Substitutions in a minibinder against an ester cyclase

The target is an ester cyclase from the Terrabacteria group.

Target sequence: MGTDIALRFYDVYNRQDVGLLDELLAADYVGEVNGTKIVGAAAAKEFIGAFLAGFPDVQYTVHDVVAQADKVVARWTATATHQGSFAGIEPTGKDVTMLGITIFQVAEGKIRGLWNNWDLFGLLQQLRSS

Starting binder sequence: SNMTKKEKKALAMELLDRGAAMAERGETPLTKQQVAQRYIDVQQAFARNDDDKGDRLLAEFEAELQ

The predicted pose of the binder on its target:
């Protein structure tokens, strides 16, 4: 079912396995993260890989799932330790928490797209706080 | 522009702070999250040594906040 495939997306983060995206994403995949489009599996791997380089211990927890037709909505939180360079900020060693909501579009057993709105500004404030 | 890469990254940080303040005051159609994402995209382009992309994204970010 579409819910299973959408939720396996978080295994990319929770198991640090960007290669899983080749299995999960449709050939015409387009993701949108806070208004920025990420087109295709290669770009998705690069985008997520950069995040994992900064936060190799990240763990996503999905709290709510709502599904209808070809859409799956997941409300999530994530925790991590800032252990690598991210966004021009050298590792701080800080424990961070993140929250967000992702809408997945699932077609033909693959993720065709997603819209991920998450509190990136809040993450940056945690990293920059003294 | 004859800015060094270090100076370009510093400008991106300044735009993050300025854009977030503008968003708080309703002076830009961008939300704080969109401002943060512009900042991240610039920094990630430079981190990957894609300097042409970094330069383009930085210029676009600055122009959006005019």
């Amino acid at each position: 079912m579409g819910t299973d495939i959408a939720l396996r997306f978080y295994d990319v983060y929770n198991r640090q396995d960007v290669g899983l995206l080749d299995e999960l994403l449709a050939a015409d995949y387009v993701g949108e993260v806070n208004g920025t489009k990420i087109v295709g599996a290669a770009a998705a791997k690069e985008f997520i890989g950069a995040f994992l380089a900064g936060f190799p211990d990240v763990q996503y927890t999905v709290h709510d799932v709502v599904a209808q037709a070809d859409k799956v909505v997941a409300r999530w939180t994530a925790t991590a330790t800032h252990q690598g360079s991210f966004a021009g900020i050298e590792p701080t060693g800080k424990d961070v928490t993140m929250l967000g909501i992702t809408i997945f579009q699932v077609a033909e057993g693959k993720i065709r797209g997603l819209w991920n709105n998450w509190d990136l500004f809040g993450l940056l404030q945690q990293l920059r706080s003294s | 522009s004859n800015m060094t890469k270090k100076e370009k990254k510093a400008l991106a940080m300044e735009l993050l702070d300025r854009g977030a303040a503008m968003a708080e005051r309703g002076e830009t159609p961008l939300t704080k999250q969109q401002v943060a994402q512009r900042y991240i995209d610039v920094q990630q382009a430079f981190a990957r040594n894609d300097d042409d992309k970094g330069d383009r994204l930085l210029a676009e970010f600055e122009a959006e906040l005019q």

All structures are computed models, and all binding outcomes are predicted from them rather than measured.

The first step makes D17Y and Q37M. Binder Asp17, on helix 1, forms a salt bridge with target Arg128, and binder Gln37, on helix 2, rests against target Asn34 and Leu120. The variant is predicted to engage the target less strongly than the starting design and is dropped. Tyr17 hydrogen-bonds to Arg128 and Met37 additionally reaches target Thr36 and Phe47, but binder Asp41 loses its hydrogen bond to Thr36. The added packing may not repay the lost polar pairings.

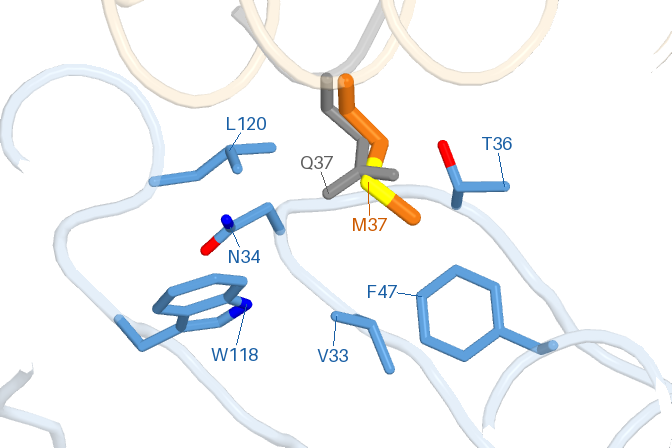
Q37M near target Asn34, Thr36, Phe47 and Leu120, with the old side chain gray, the new one orange and target residues blue. Each close-up shows one of several predicted models, with close polar atoms joined by dashes; the text counts only contacts that most of the models share.

The second step pairs M13L with R48L. Binder Met13 lies against target Arg128, and binder Arg48 forms a salt bridge with target Glu46. The pair appears to have little effect on predicted binding, and the starting design is retained. Leu13 only grazes Arg128, while Leu48 still touches Glu46 without a charge, suggesting that this salt bridge contributes little.

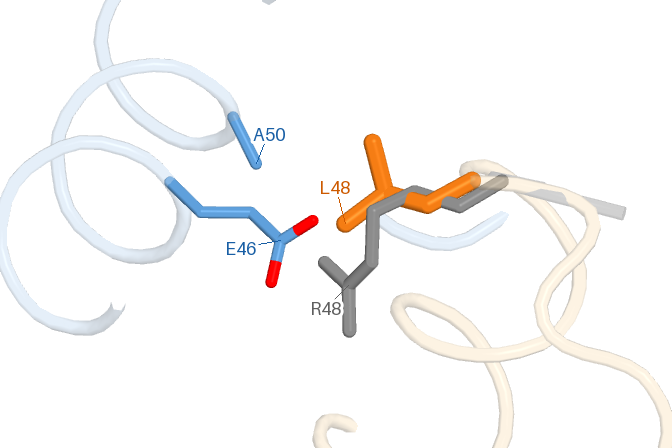
R48L beside target Glu46 and Ala50.

The third step introduces Q33R and A36V. Binder Gln33 hydrogen-bonds to target Asp119 and to the backbone of target Leu120 and Phe121, two residues that binder Ala36 also touches. Once both substitutions are made, the modelled interaction is severely undermined, and neither is kept. Val36 retains its neighbours, but Arg33 touches only target Asn34, and binder Gln37 loses its packing. Arginine probably cannot reproduce the hydrogen-bond geometry of the glutamine amide.

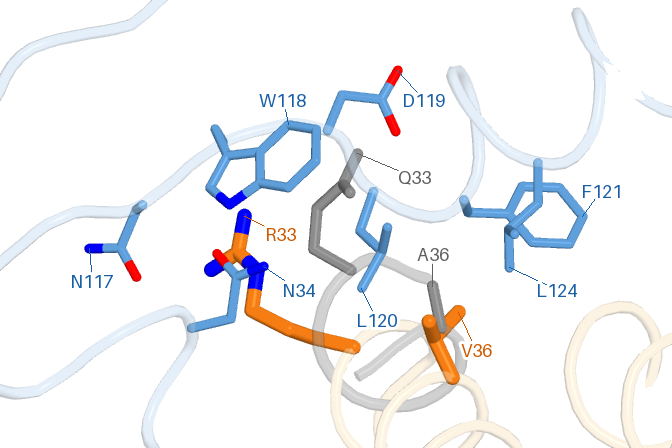
Q33R and A36V with target Asn34, Asp119, Leu120 and Phe121.

The fourth step makes I40V and Q44M. Binder Ile40 sits among target Phe86, Ala87, Leu120 and Leu124, while binder Gln44 only skims target Phe47, Ala50 and Phe86. This variant is predicted to engage the target far more strongly and becomes the best design so far. Val40 keeps Ala87, Leu120 and Leu124, Met44 settles against Phe47, and binder Asp41 gains packing with target Thr36. The smaller valine may fit more comfortably, and methionine suits an aromatic neighbour, but their contributions cannot be separated.

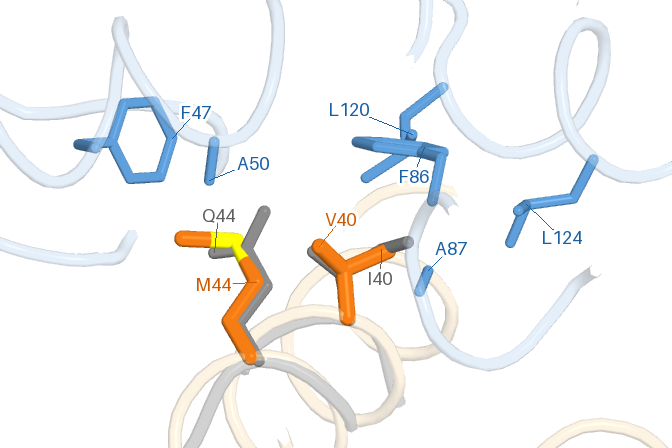
I40V and Q44M among target Phe47, Phe86, Ala87, Leu120 and Leu124.

The fifth step adds A36G and R38M. Binder Ala36 contacts target Leu120 and Phe121, whereas binder Arg38 hardly reaches target Asn34 and Thr36. The substitutions appear to impair predicted binding and are discarded. Gly36 makes only glancing contact, Met38 has no lasting partner, and binder Asp41 loses its packing with Thr36. Glycine likely costs both a useful methyl group and some helix stability.

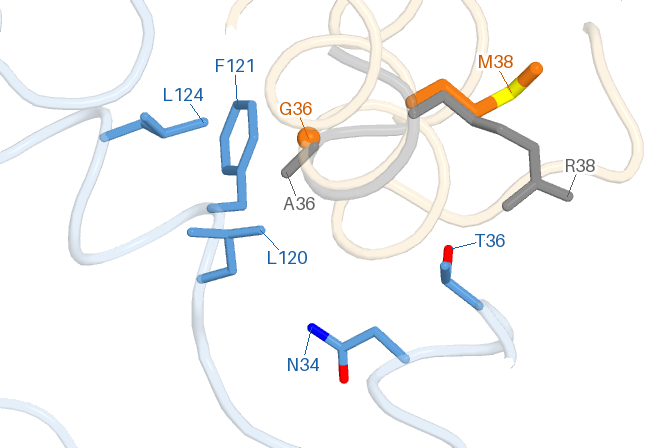
A36G and R38M with target Asn34, Thr36, Leu120 and Phe121.

The sixth step combines V42I and R48A. Binder Val42 has no regular contact with the target, and binder Arg48 pairs with target Glu46. With these changes, the computed interaction is strengthened, and both are carried forward. Neither Ile42 nor Ala48 touches the target consistently, so the contacts do not explain the gain, although the Glu46 salt bridge again looks dispensable.

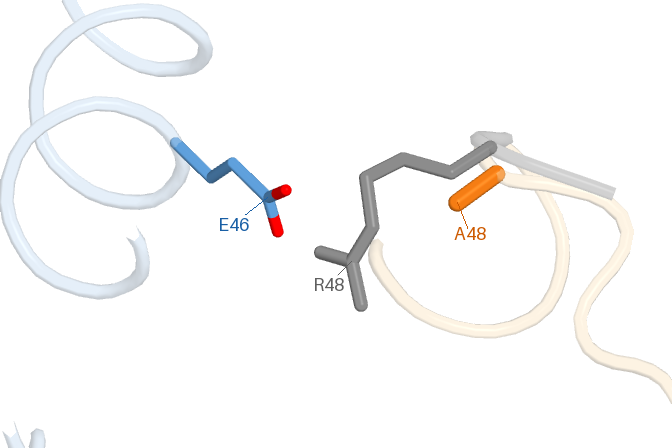
R48A shown with target Glu46.

The seventh step makes Q34M and Q37N. Binder Gln34 brushes target Asn34, while binder Gln37 hydrogen-bonds to that residue and also rests on target Leu120. The variant is predicted to engage the target far less strongly than the best design so far and is dropped. Met34 finds no stable partner, Asn37 bonds to the Asn34 backbone but leaves Leu120, and binder Gln33 loses its bond to target Asp119. Asparagine may be too short to span both neighbours.

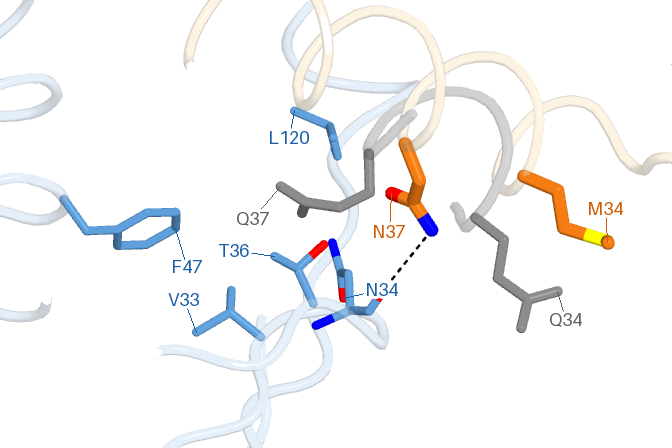
Q37N and Q34M near target Asn34, Thr36 and Leu120.

The eighth step introduces L16F and A36Y. Binder Leu16 lies against target Phe121 and Leu124, and binder Ala36 against target Leu120 and Phe121. The pair appears to impair predicted binding severely and is rejected. The binder can no longer be placed reliably, so its new contacts are unknown. A tyrosine ring in the space of an alanine plausibly crowds the interface, and the larger Phe16 may add to this.

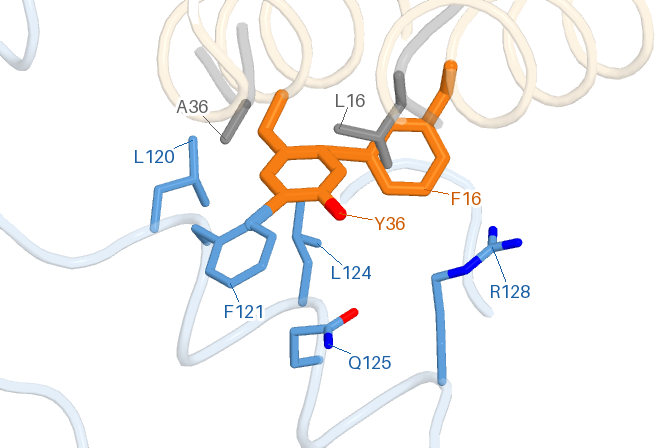
A36Y and L16F with target Leu120, Phe121 and Leu124.

The ninth step pairs V40T with Q43P. Binder Val40 contacts target Ala87, Leu120 and Leu124, and binder Gln43 also touches Ala87. Once these are made, the predicted interaction is greatly weakened, and neither is kept. No dependable binding arrangement emerges. Proline probably disrupts helix 2, while threonine would bring a hydroxyl group into nonpolar surroundings.

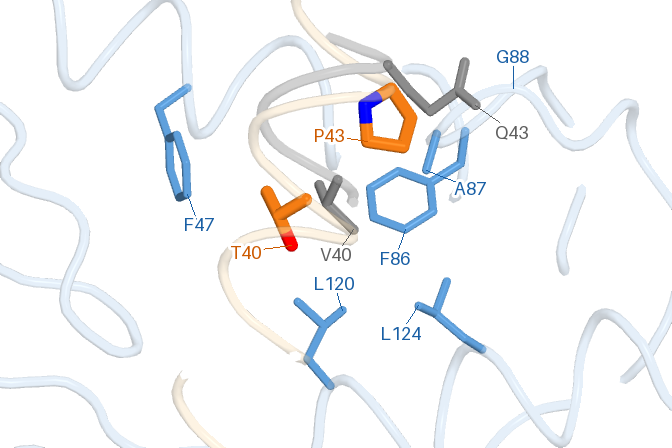
V40T and Q43P laid onto the earlier design's pose, near target Ala87, Leu120 and Leu124.

The tenth step makes K32E and V40Q. Binder Lys32 leans on target Phe121, and binder Val40 on target Ala87, Leu120 and Leu124. The variant is expected to engage the target much less strongly and is discarded. Glu32 holds no regular contact, and Gln40 keeps only Leu120. A longer, polar side chain seems ill suited to this hydrophobic patch, and glutamate may lack the aliphatic reach of lysine.

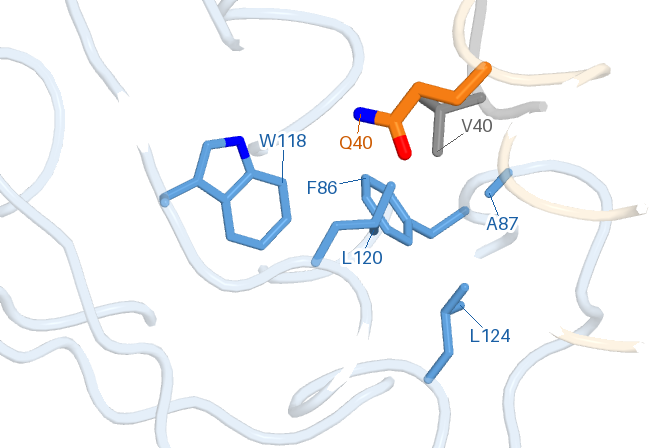
V40Q among target Phe86, Ala87, Leu120 and Leu124.

The eleventh step combines L16K and V40I. Binder Leu16 touches target Phe121 and Leu124, and binder Val40 touches target Ala87, Leu120 and Leu124. The substitutions appear to impair modelled binding greatly and are dropped. The binder's position becomes uncertain. Because the starting design docks with Ile40, the charge of Lys16 beside hydrophobic residues is the likelier cause of that uncertainty, though isoleucine may also undo some of the earlier gain.

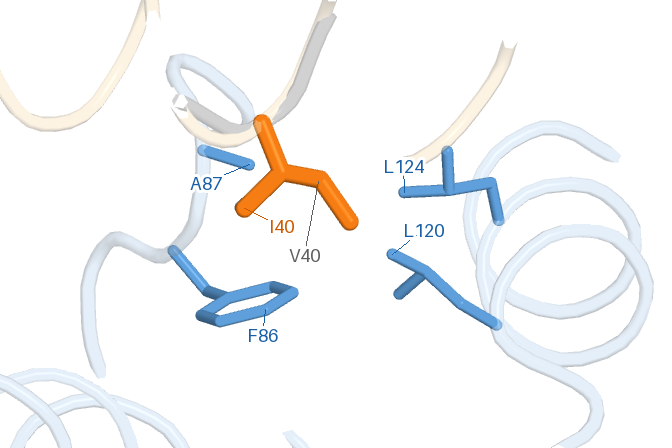
V40I laid onto the earlier design's pose, with target Phe86, Ala87, Leu120 and Leu124.

The twelfth step introduces M13F and D41F. Binder Met13 rests on target Arg128, and binder Asp41 hydrogen-bonds to target Thr36. With both rings in place, the predicted interaction is undermined, and the best design so far stands. Phe13 additionally reaches target Ile89, and Phe41 covers target Thr36, Ile38 and Phe47 but cannot make the hydrogen bond. Binder Arg38 now bonds to Thr36 instead. The wider contact does not help, perhaps because a small polar residue suits binder position 41 better.

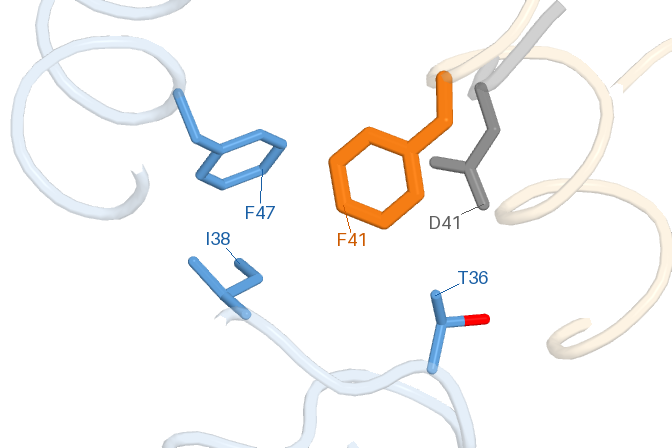
D41F beside target Thr36, Ile38 and Phe47.

The thirteenth step makes M13L and Q33M. Binder Met13 contacts target Arg128, and binder Gln33 bonds to target Asp119 and the backbone of target Leu120 and Phe121. The variant is predicted to engage the target less strongly and is not kept. Leu13 stays against Arg128, but Met33 touches only target Asn34. Since M13L was part of a neutral pair earlier, the missing amide hydrogen bonds are the more probable explanation.

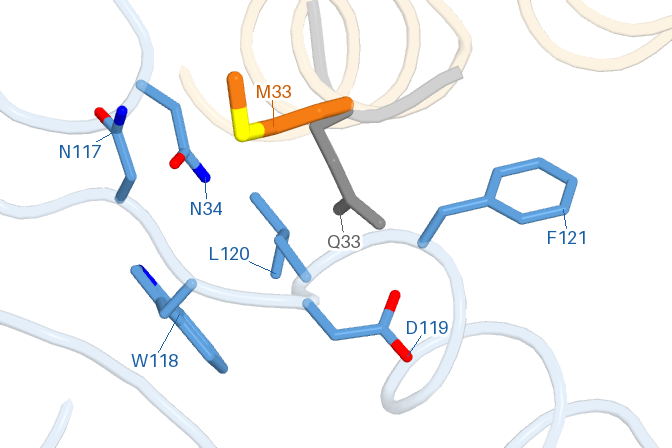
Q33M with target Asn34, Asp119, Leu120 and Phe121.

The fourteenth step pairs K32W with A36E. Binder Lys32 and Ala36 both lie against target Phe121, and Ala36 also meets target Leu120. The pair appears to impair predicted binding sharply and is rejected. No trustworthy placement of the binder is found. Glutamate would press a charge against nonpolar side chains, and tryptophan may be too bulky here.

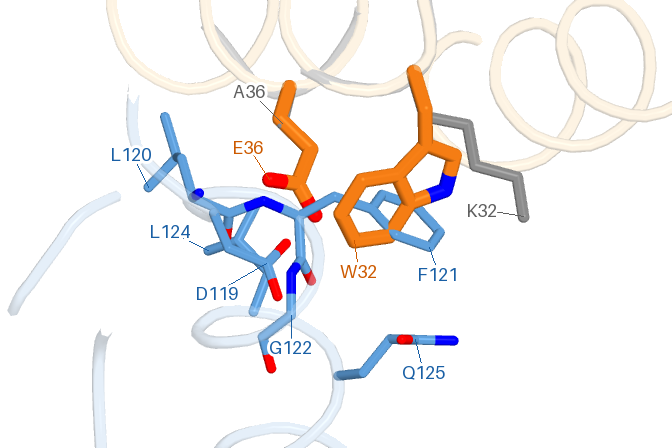
A36E and K32W laid onto the earlier design's pose, near target Asp119, Leu120 and Phe121.

The fifteenth step makes D17Q and Q37D. Binder Asp17 forms the salt bridge to target Arg128, and binder Gln37 spans target Asn34 and Leu120. Once both are replaced, the computed interaction is severely undermined, and the variant is dropped. The binder docks differently, with Gln17 lacking a steady partner and Asp37 now pairing with Arg128 and hydrogen-bonding to target Ser129. Moving the negative charge between helices may draw the binder out of its original arrangement.

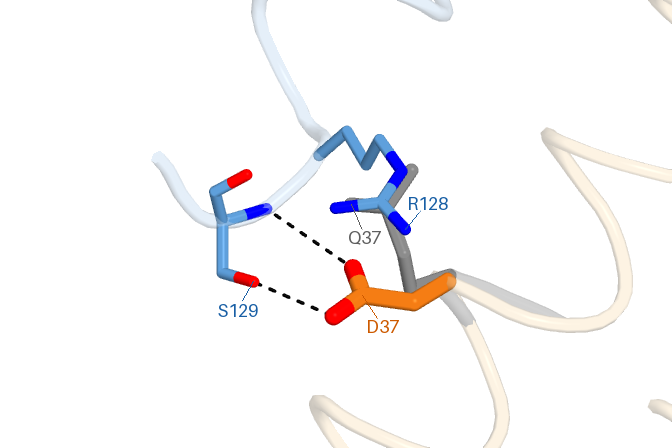
Q37D with target Arg128 and Ser129, the old binder laid onto the new pose.

The sixteenth step combines A36M and Q37L. Binder Ala36 touches target Leu120 and Phe121, and binder Gln37 touches Leu120 and bonds to target Asn34. The variant is predicted to engage the target far less strongly and is discarded. Its docking is too uncertain to assign contacts. Methionine may overfill the alanine's space, and leucine cannot supply the hydrogen bond.

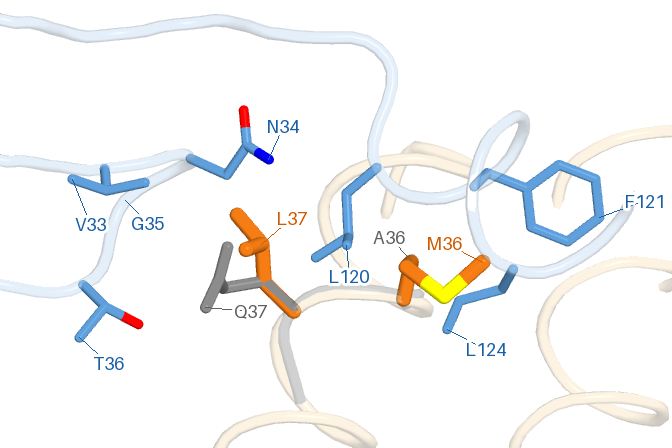
A36M and Q37L laid onto the earlier design's pose, with target Asn34, Leu120 and Phe121.

The seventeenth step introduces K32P and Y39F. Binder Lys32 contacts target Phe121, while binder Tyr39 rests on target Leu124 and hydrogen-bonds to the backbone of target Ala87. The substitutions appear to impair modelled binding greatly and are not kept. Pro32 and Phe39 retain the packing, but the hydrogen bond disappears, and binder Leu16, Val40 and Met44 lose target Phe121, Leu124 and Phe47, respectively. Either the missing hydroxyl or the proline could shift the seating of helix 2.

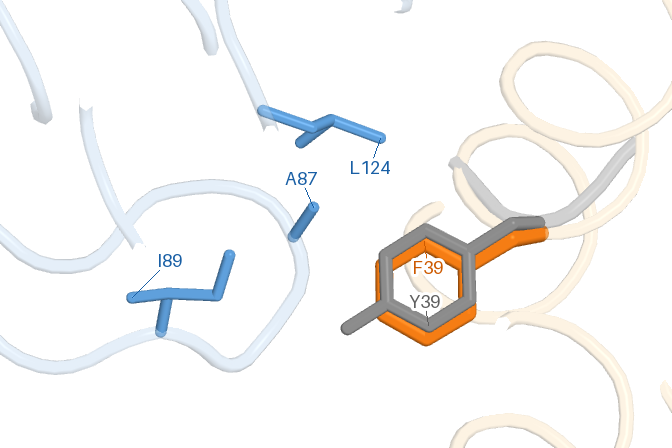
Y39F beside target Ala87, Ile89 and Leu124.

The eighteenth step makes Q34E and D41N. Binder Gln34 grazes target Asn34, and binder Asp41 both touches and hydrogen-bonds to target Thr36. Once these are made, the predicted interaction is strengthened, and the variant becomes the best design so far. Asn41 preserves the hydrogen bond, Glu34 only skims target Asn34 and Gly35, and binder Gln43 gains contact with target Gly88. A neutral amide may be easier to bury than a carboxylate, although neither substitution is tested alone.

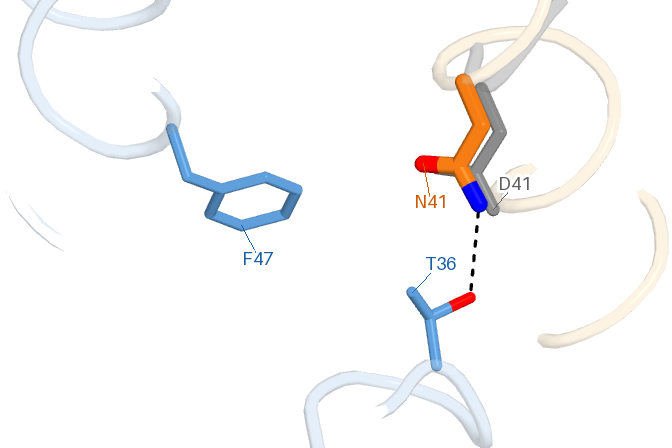
D41N near target Thr36 and Phe47.

The nineteenth step pairs K32Q with Q37L. Binder Lys32 leans on target Phe121, and binder Gln37 bonds to target Asn34 while touching target Leu120. The variant is predicted to engage the target far less strongly and is dropped. Both new residues keep the packing, but Leu37 lacks the hydrogen bond. Binder Gln33 trades its bond to target Asp119 for bonds to Asn34 and the backbone of target Trp118, and binder Leu16 leaves Phe121. A similar shift accompanies Q37N, suggesting that Gln37 helps keep the interface aligned.

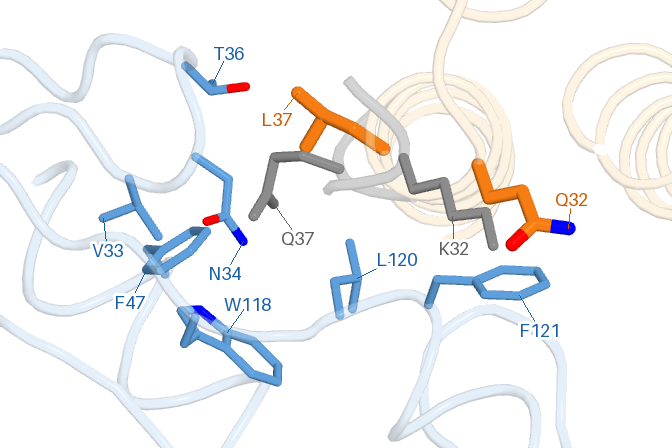
Q37L and K32Q with target Asn34, Trp118, Leu120 and Phe121.

The overall best design carries Q34E, I40V, D41N, V42I, Q44M and R48A. It is predicted to bind far more strongly than the starting design, and its interface is modelled with confidence.

Final binder sequence: SNMTKKEKKALAMELLDRGAAMAERGETPLTKQEVAQRYVNIQMAFAANDDDKGDRLLAEFEAELQ

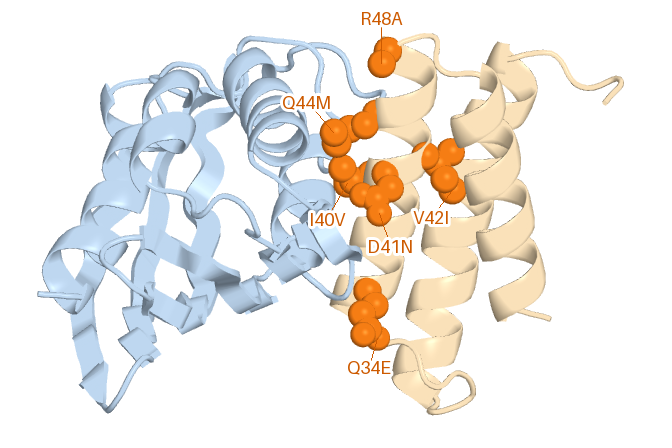
The whole final complex, with the target pale blue, the binder pale orange and the side chains that differ from the start as orange spheres.

The predictions favor a binder whose helix 2 carries most of the interface, fitting compact nonpolar side chains against target Leu120, Phe121 and Leu124. On the binder, this means alanine at 36 and valine at 40, supported by Leu16, Ala20 and Lys32, with methionine at 44 reaching target Phe47 and Ala50. Around this core they favor well-placed polar groups: binder Gln33 for target Asp119 and the adjoining backbone, binder Gln37 for target Asn34, binder Tyr39 for the backbone of target Ala87, binder Asn41 for target Thr36, and binder Asp17 for target Arg128. A salt bridge to target Glu46 seems unnecessary.

Because the substitutions come in pairs, preferences at single positions remain inferences. Within that limit, the predictions disfavor glycine or anything larger than alanine at binder position 36, polar or charged residues at 16 and 40, proline in helix 2, and replacement of Gln33 or Gln37. They also argue against giving up the interface hydrogen bonds for extra hydrophobic contact.